# Swaps in a minibinder against a DUF3305 domain-containing protein

The target was a DUF3305 domain-containing protein from Pseudomonadota.

Target sequence: MREFPIAVVMERRRLDNLWVDEAWEAVGVVPAFAEVDPAPRQIVAETGRAQWRVGGFALELFRDEAENYFSNLSAPVPKVFVMWRREGELALPAAVSVSYGEAARWLDAGEQVDGVPMSREVADWVGEFVNAHYRPEPRRKVRRNDPLAEDRVASGGQA

Starting binder sequence: GSSGEFKPLSEEEIERLAREYKEEYGEKMPKMSLEHYKELIRILNKYEIREEHPPPHIHLLIEIYFFTKGDPEKALRIFDKLLRR

The two are predicted to dock like this:
């Protein structure tokens, strides 16, 4: 199992809306290899806009999710997905992932999910894993039950 | 995001590609109509994605379609949300 420790930056903005006066969003993901205190810490306090850094998370990679990582890397802006929930006065991360499939399952379950652009560090790390473990079926015309047929791995799209 | 200039497909090109996708993926997503495939392609255009071989985003939609129990409208909504910039 492979891990990449991270912290998440959550942002609160005040809204011009009579029914809802604030909105929350996950806006950043940073490496946290030397994290000693994961507790939420306010890092920005401006009129109408505040941010909290929340540590204690790690991206984890699994071989059976490799296609979902490949799909993510193939988009123009690959993402780290942050599932978050309201916890009293704050919106806090609850789970993180680079799998499109996992994020889709969270959305299907009704969770709040934001996509944060991957840094180059994270994208390189995920890309190395995908290169090692993702074996797509090539586009080919191969007869079924032909023992002499040779499989080819198709080249990946943009990642 | 990716650099370079993206050229989105025209509506005529979208129709042609949607018919190709329906023919190729129809058995895997039997409740997807031609209009659902057009919406798929419009989402890809909106987020500046051009599918290549293997087509990772169509494979993602197939997975979403499966776990939403074959609900094309819900699958497309989740798909759109995931690809949002």

All structures here were predicted, and every verdict on binding rests on those models rather than on measurement.

## Variant 1: H to R at position 57, I to L at position 64

With these binder swaps, the variant greatly underperformed the baseline, the starting design, in silico. Binder H57 had hydrogen-bonded to the backbone of target S71 and leaned on S74, while binder I64 had rested against target A104. The variant could not be placed reliably, leaving no new contacts to show which swap did the harm.

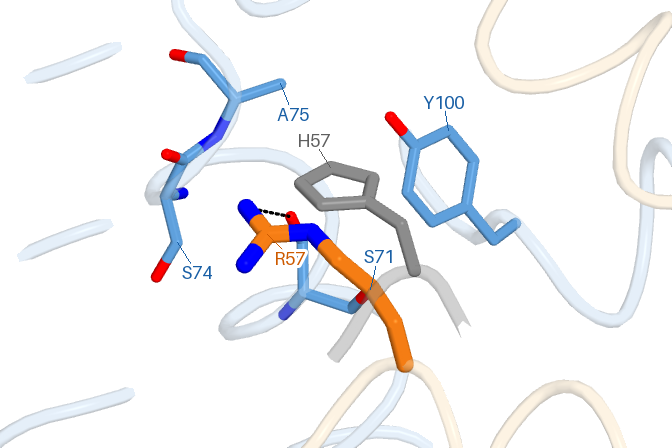
H to R at position 57 near target S71, S74, A75 and Y100, with the old side chain gray, the new one orange and target residues blue. Only one of the repeated predictions is pictured each time, with dashes for its possible hydrogen bonds; the discussion ignores those that don't recur across predictions.

## Variant 2: H to Y at position 59, T to N at position 68

The predicted effect was strongly negative. Binder H59 had hydrogen-bonded to target E67, whereas binder T68 had only grazed target D108. Disrupting that bond may have mattered more, but no dependable binding geometry emerged.

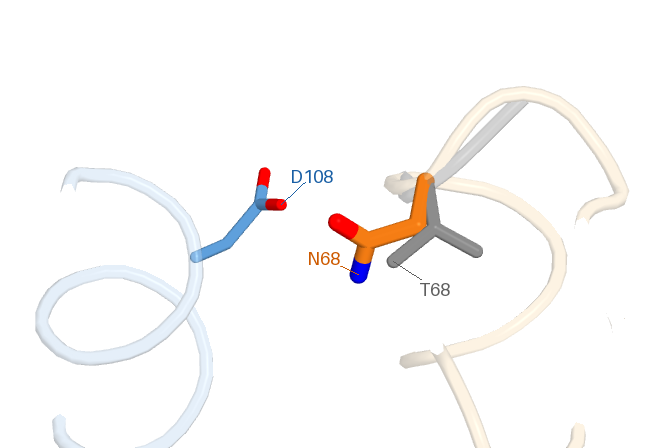
T to N at position 68 beside target D108, overlaid on the baseline pose.

## Variant 3: G to M at position 1, E to G at position 48

This pair underperformed in silico. Position 1 held no stable target contact in either form. Binder loop residue 48 lost its faint touch on target P76, and the binder shifted. Glycine may have loosened the loop; the contacts alone explained little.

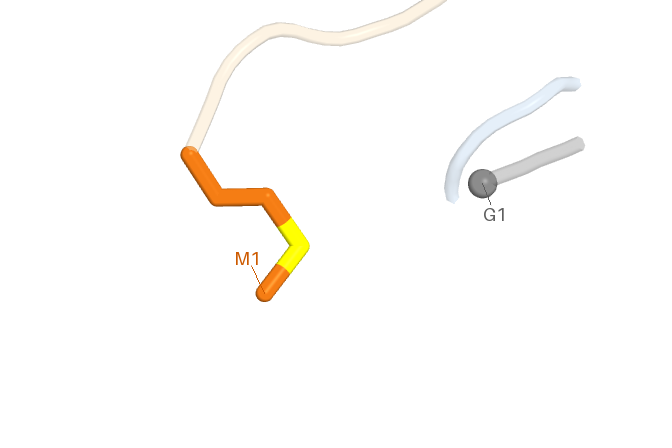
G to M at position 1, with the old binder overlaid on the new pose and no target residue nearby.

## Variant 4: S to N at position 2, L to H at position 82

These swaps had a large negative predicted effect, and the binder's placement became uncertain. Binder S2 had made no lasting contact, but L82 had nestled among target F81, Y100, A103, A104 and L107. Polar histidine probably suited that hydrophobic patch poorly.

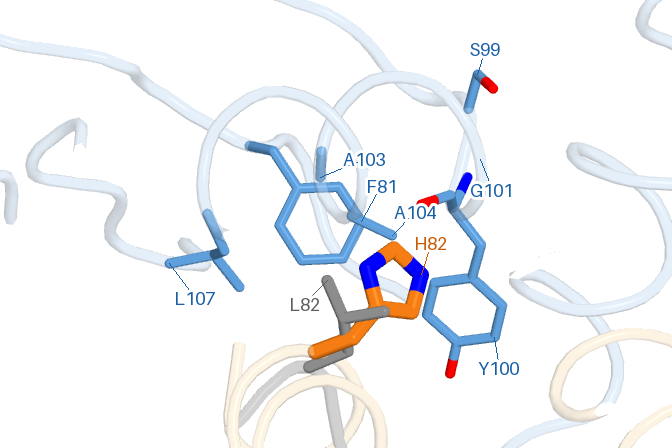
L to H at position 82 among target F81, Y100, A103, A104 and L107, overlaid on the baseline pose.

## Variant 5: G to M at position 1, H to F at position 57

The variant outperformed the baseline by a wide margin in silico, and both swaps were carried forward. Binder M1 made no stable contact. Position 57 gave up its hydrogen bond to target S71, and the new ring lay against target S74 and A75. Nonpolar packing may have been worth more there than a polar bond, which must compete with water.

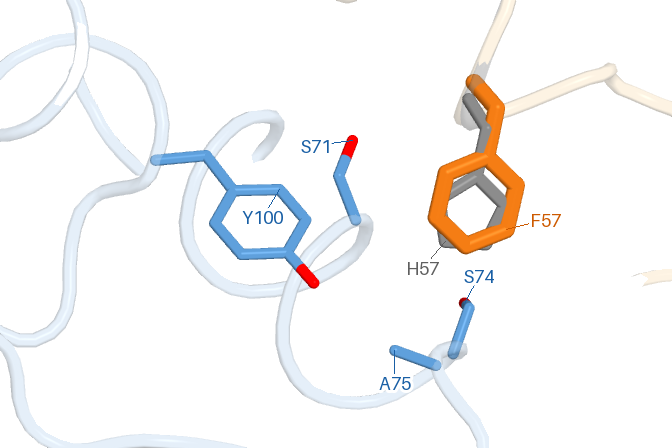
H to F at position 57 near target S71, S74, A75 and Y100.

## Variant 6: E to K at position 15, F to H at position 57

Against the new baseline, the predicted effect was sharply negative. Binder H57 recovered its bond to target S71 but lost target A75, and binder E63 lost its hydrogen bond to target N68. Because M1 remained and position 15 stayed off the interface, F57 was the likely source of the earlier gain, though the charge reversal at 15 could have contributed here.

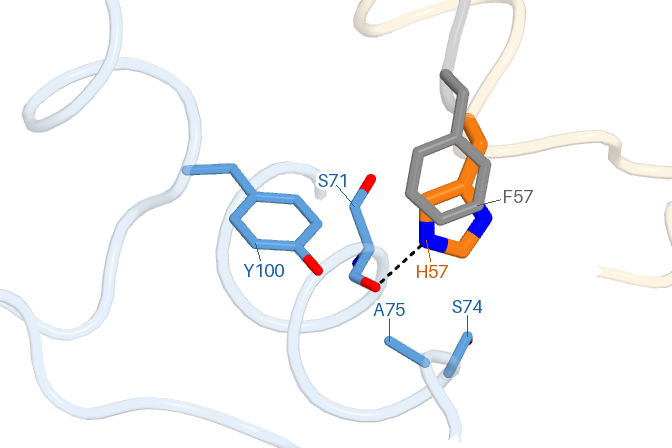
F to H at position 57 near target S71, S74, A75 and Y100.

## Variant 7: I to E at position 64, I to N at position 78

In silico, this variant underperformed badly and yielded no trustworthy complex. Both binder isoleucines had covered target A104, with I78 also reaching target L107 and D108. Charged or polar replacements would be costly to bury against such small or aliphatic side chains as alanine and leucine, a plausible cause.

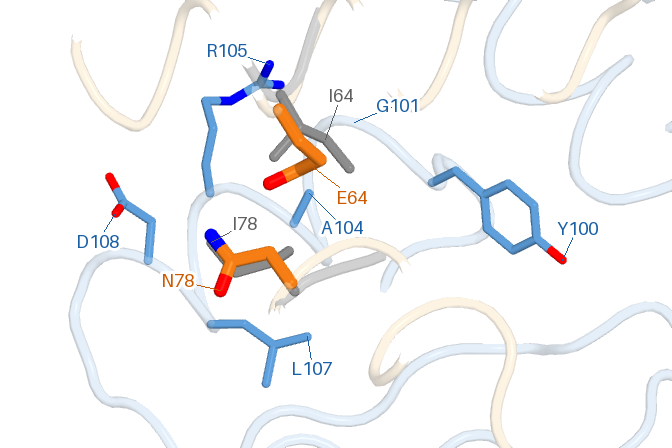
I to E at position 64 and I to N at position 78 near target A104, L107 and D108, overlaid on the baseline pose.

## Variant 8: F to V at position 57, L to E at position 60

A strongly negative predicted effect followed, with no reliable placement. Binder F57 had lain against target S74 and A75, and binder L60 against target Y100. Valine may have been too short to replace the ring, and glutamate too polar for the tyrosine's surface.

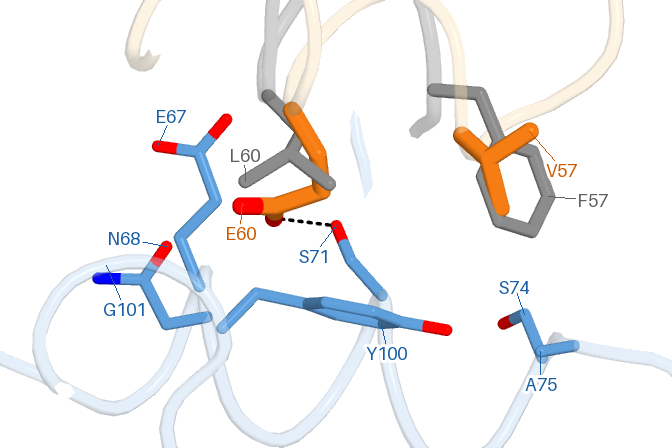
F to V at position 57 and L to E at position 60 near target S71, S74, A75 and Y100.

## Variant 9: E to M at position 63, L to I at position 82

The variant underperformed the baseline in silico. Binder E63 had hydrogen-bonded to target N68 and formed a salt bridge with R105; methionine merely rested against target N68 and G101. Binder I82 stayed on the hydrophobic patch, but the binder shifted and its I78 and K81 left target L107. The lost polar bonds were a plausible cause, though not an isolated one.

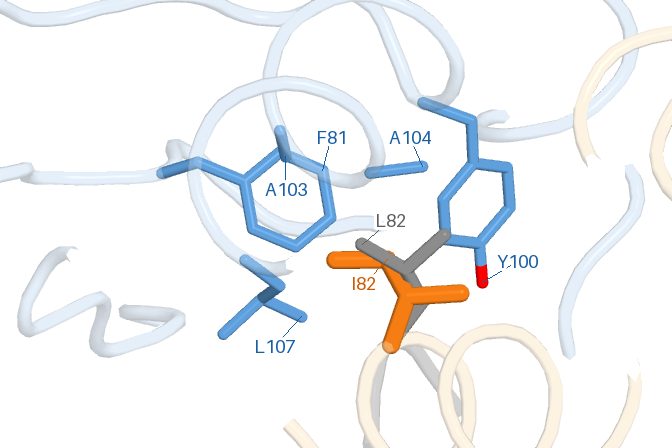
L to I at position 82 among target F81, Y100, A103, A104 and L107.

## Variant 10: F to E at position 67, L to D at position 82

Here the predicted effect was negative. Binder F67 had spanned target A104, R105 and D108. The variant sat differently, with its E67 forming a salt bridge to target K79 and its D82 holding no stable contact. Replacing two hydrophobic side chains with acids probably made the original arrangement unfavorable.

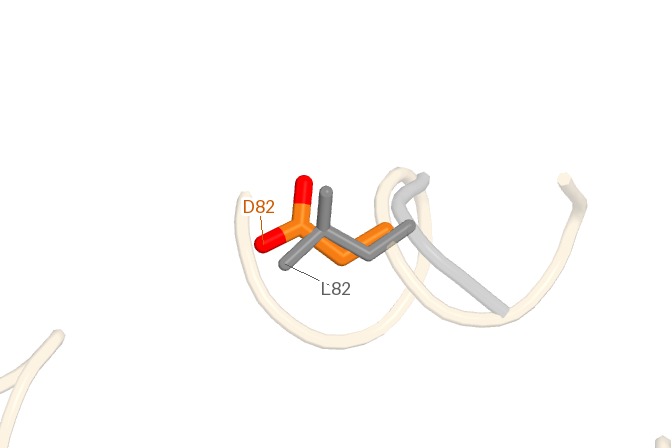
L to D at position 82, with the old binder overlaid on the new pose and no target residue nearby.

## Variant 11: P to A at position 56, L to V at position 82

The predicted effect was positive, and this variant became the baseline. Binder P56 had touched target F70, S71 and S74, with a backbone hydrogen bond to S71; alanine met target E67 and F70. Binder V82 kept leucine's partners and added target Y100.

As the binder shifted, its F57 traded target A75 for S71, and its R85 reached target F81 and hydrogen-bonded to the V113 backbone. Smaller side chains may have allowed a better seating, but neither swap could be credited alone.

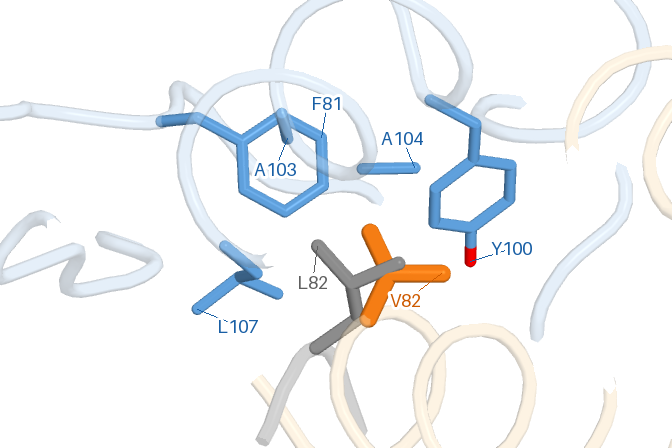
L to V at position 82 among target F81, Y100, A103, A104 and L107.

## Variant 12: I to F at position 49, F to Q at position 67

This combination greatly underperformed the new baseline in silico. Binder position 49 extended its reach from target A75 to S74 and P76 as well. However, binder Q67 kept only target R105, losing A104 and D108, and binder V82 lost target L107. The added loop contacts apparently could not offset the thinner coverage of the target helix.

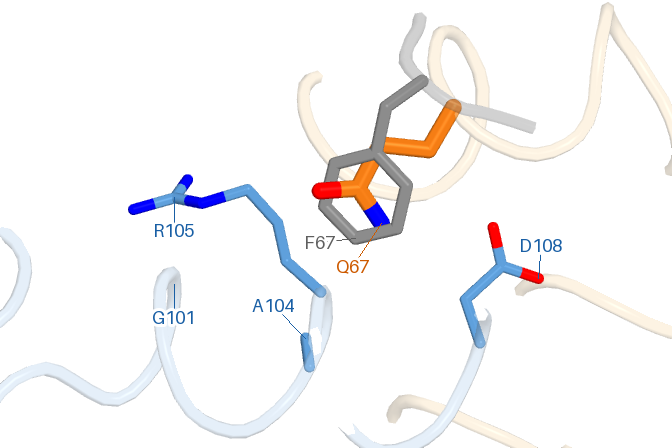
F to Q at position 67 near target G101, A104, R105 and D108.

## Variant 13: H to Y at position 53, K to F at position 74

These swaps were strongly negative in their predicted effect. Binder H53 had no stable contact in the baseline, whereas tyrosine touched target S74 and hydrogen-bonded to its backbone. Binder K74, however, had formed a salt bridge with target D108, which phenylalanine only brushed. Losing that charge pair may have outweighed the new bond.

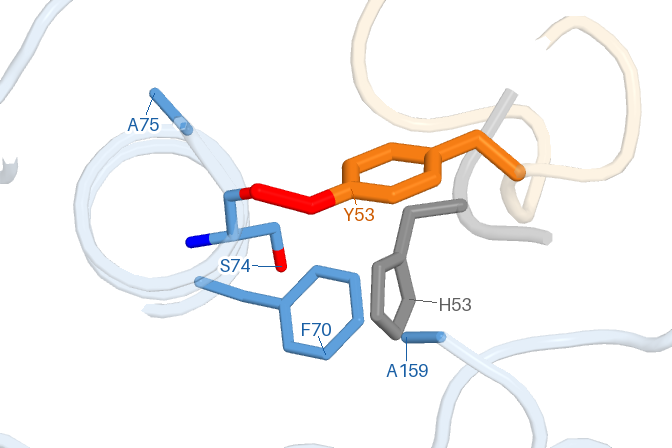
H to Y at position 53 near target F70, S74 and A75.

## Variant 14: F to L at position 67, R to W at position 85

The predicted effect was roughly neutral, and the baseline was retained. Binder L67 preserved the contacts with target A104, R105 and D108, suggesting that an aromatic ring was not essential. Binder W85 lay against target V77 and K79, replacing arginine's contact with F81 and its hydrogen bonds to K79 and V113. Target L107 passed from binder V82 to I78 and K81.

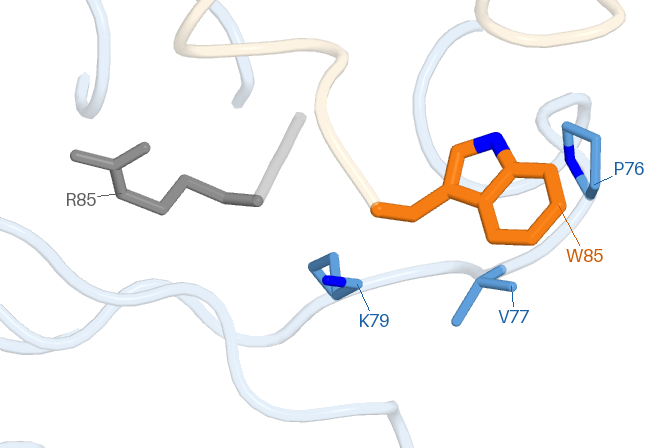
R to W at position 85 near target P76, V77 and K79, with the old binder overlaid on the new pose.

## Variant 15: E to D at position 48, E to G at position 63

The variant underperformed severely in silico and could not be positioned with confidence. Binder E48 had only skimmed target P76, making position 63 the likelier cause. Glycine there removed the side chain that bonded to target N68 and R105, and may also have weakened the binder's helix.

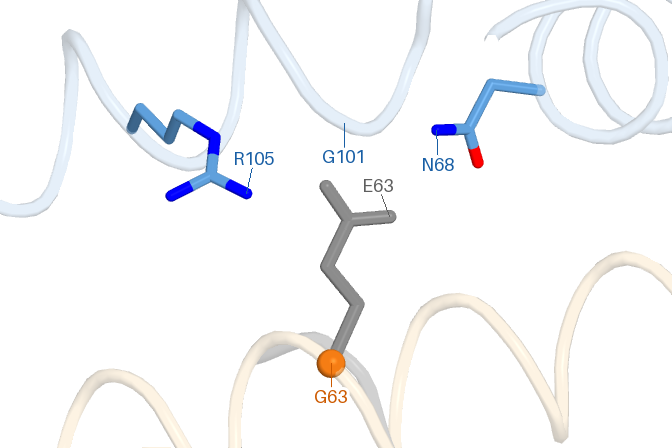
E to G at position 63 near target N68, G101 and R105, overlaid on the baseline pose.

## Variant 16: Y to R at position 47, E to S at position 63

The predicted effect was large and negative. Binder position 47 grazed target P76 before and after, while binder S63 held no stable contact. Serine seemingly lacked the reach and charge to engage target N68 and R105, and relief from glutamate's closeness to the like-charged target E65 did not appear to compensate.

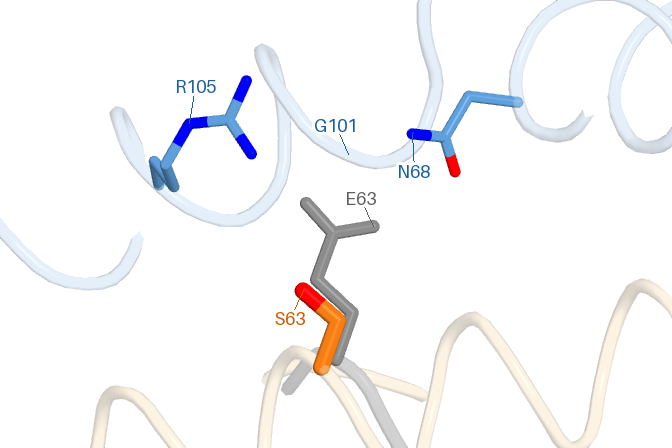
E to S at position 63 near target N68, G101 and R105.

## The resulting design and what the predictions favored

Variant 11 was the best overall and far outperformed the start in silico. It carried G to M at position 1, P to A at position 56, H to F at position 57 and L to V at position 82.

Final binder sequence: MSSGEFKPLSEEEIERLAREYKEEYGEKMPKMSLEHYKELIRILNKYEIREEHPPAFIHLLIEIYFFTKGDPEKALRIFDKVLRR

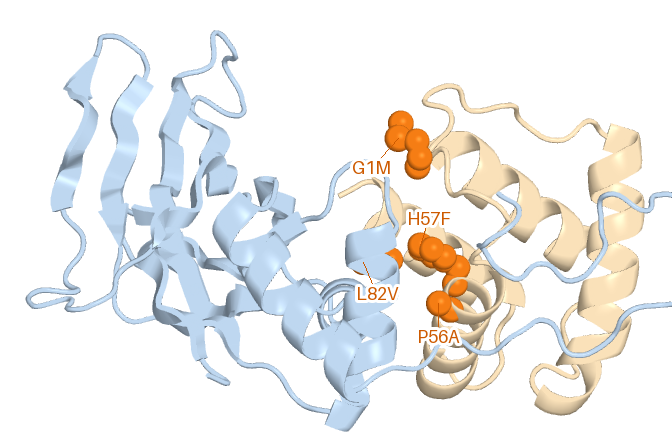
The final complex, with the target pale blue, the binder pale orange and side chains that differ from the start as orange spheres.

The predictions favored a largely hydrophobic face on the binder's third and fourth helices. Phenylalanine at 57 suited target S71, S74 and Y100. Valine at 82, introduced together with alanine at 56, suited the patch around target F81 and L107. Phenylalanine or leucine at 67 covered target A104, R105 and D108, while binder L60, I64 and I78 completed the face against target Y100 and A104.

Among polar contacts, they favored glutamate at 63 for target N68 and R105, since every variant replacing it underperformed. More tentatively, they favored lysine at 74 for target D108 and histidine at 59 for target E67.

Because swaps came in pairs, these preferences remain inferences. The predictions argued against polar or charged replacements on the hydrophobic face, and against giving up helix contacts or salt bridges in exchange for extra loop contacts.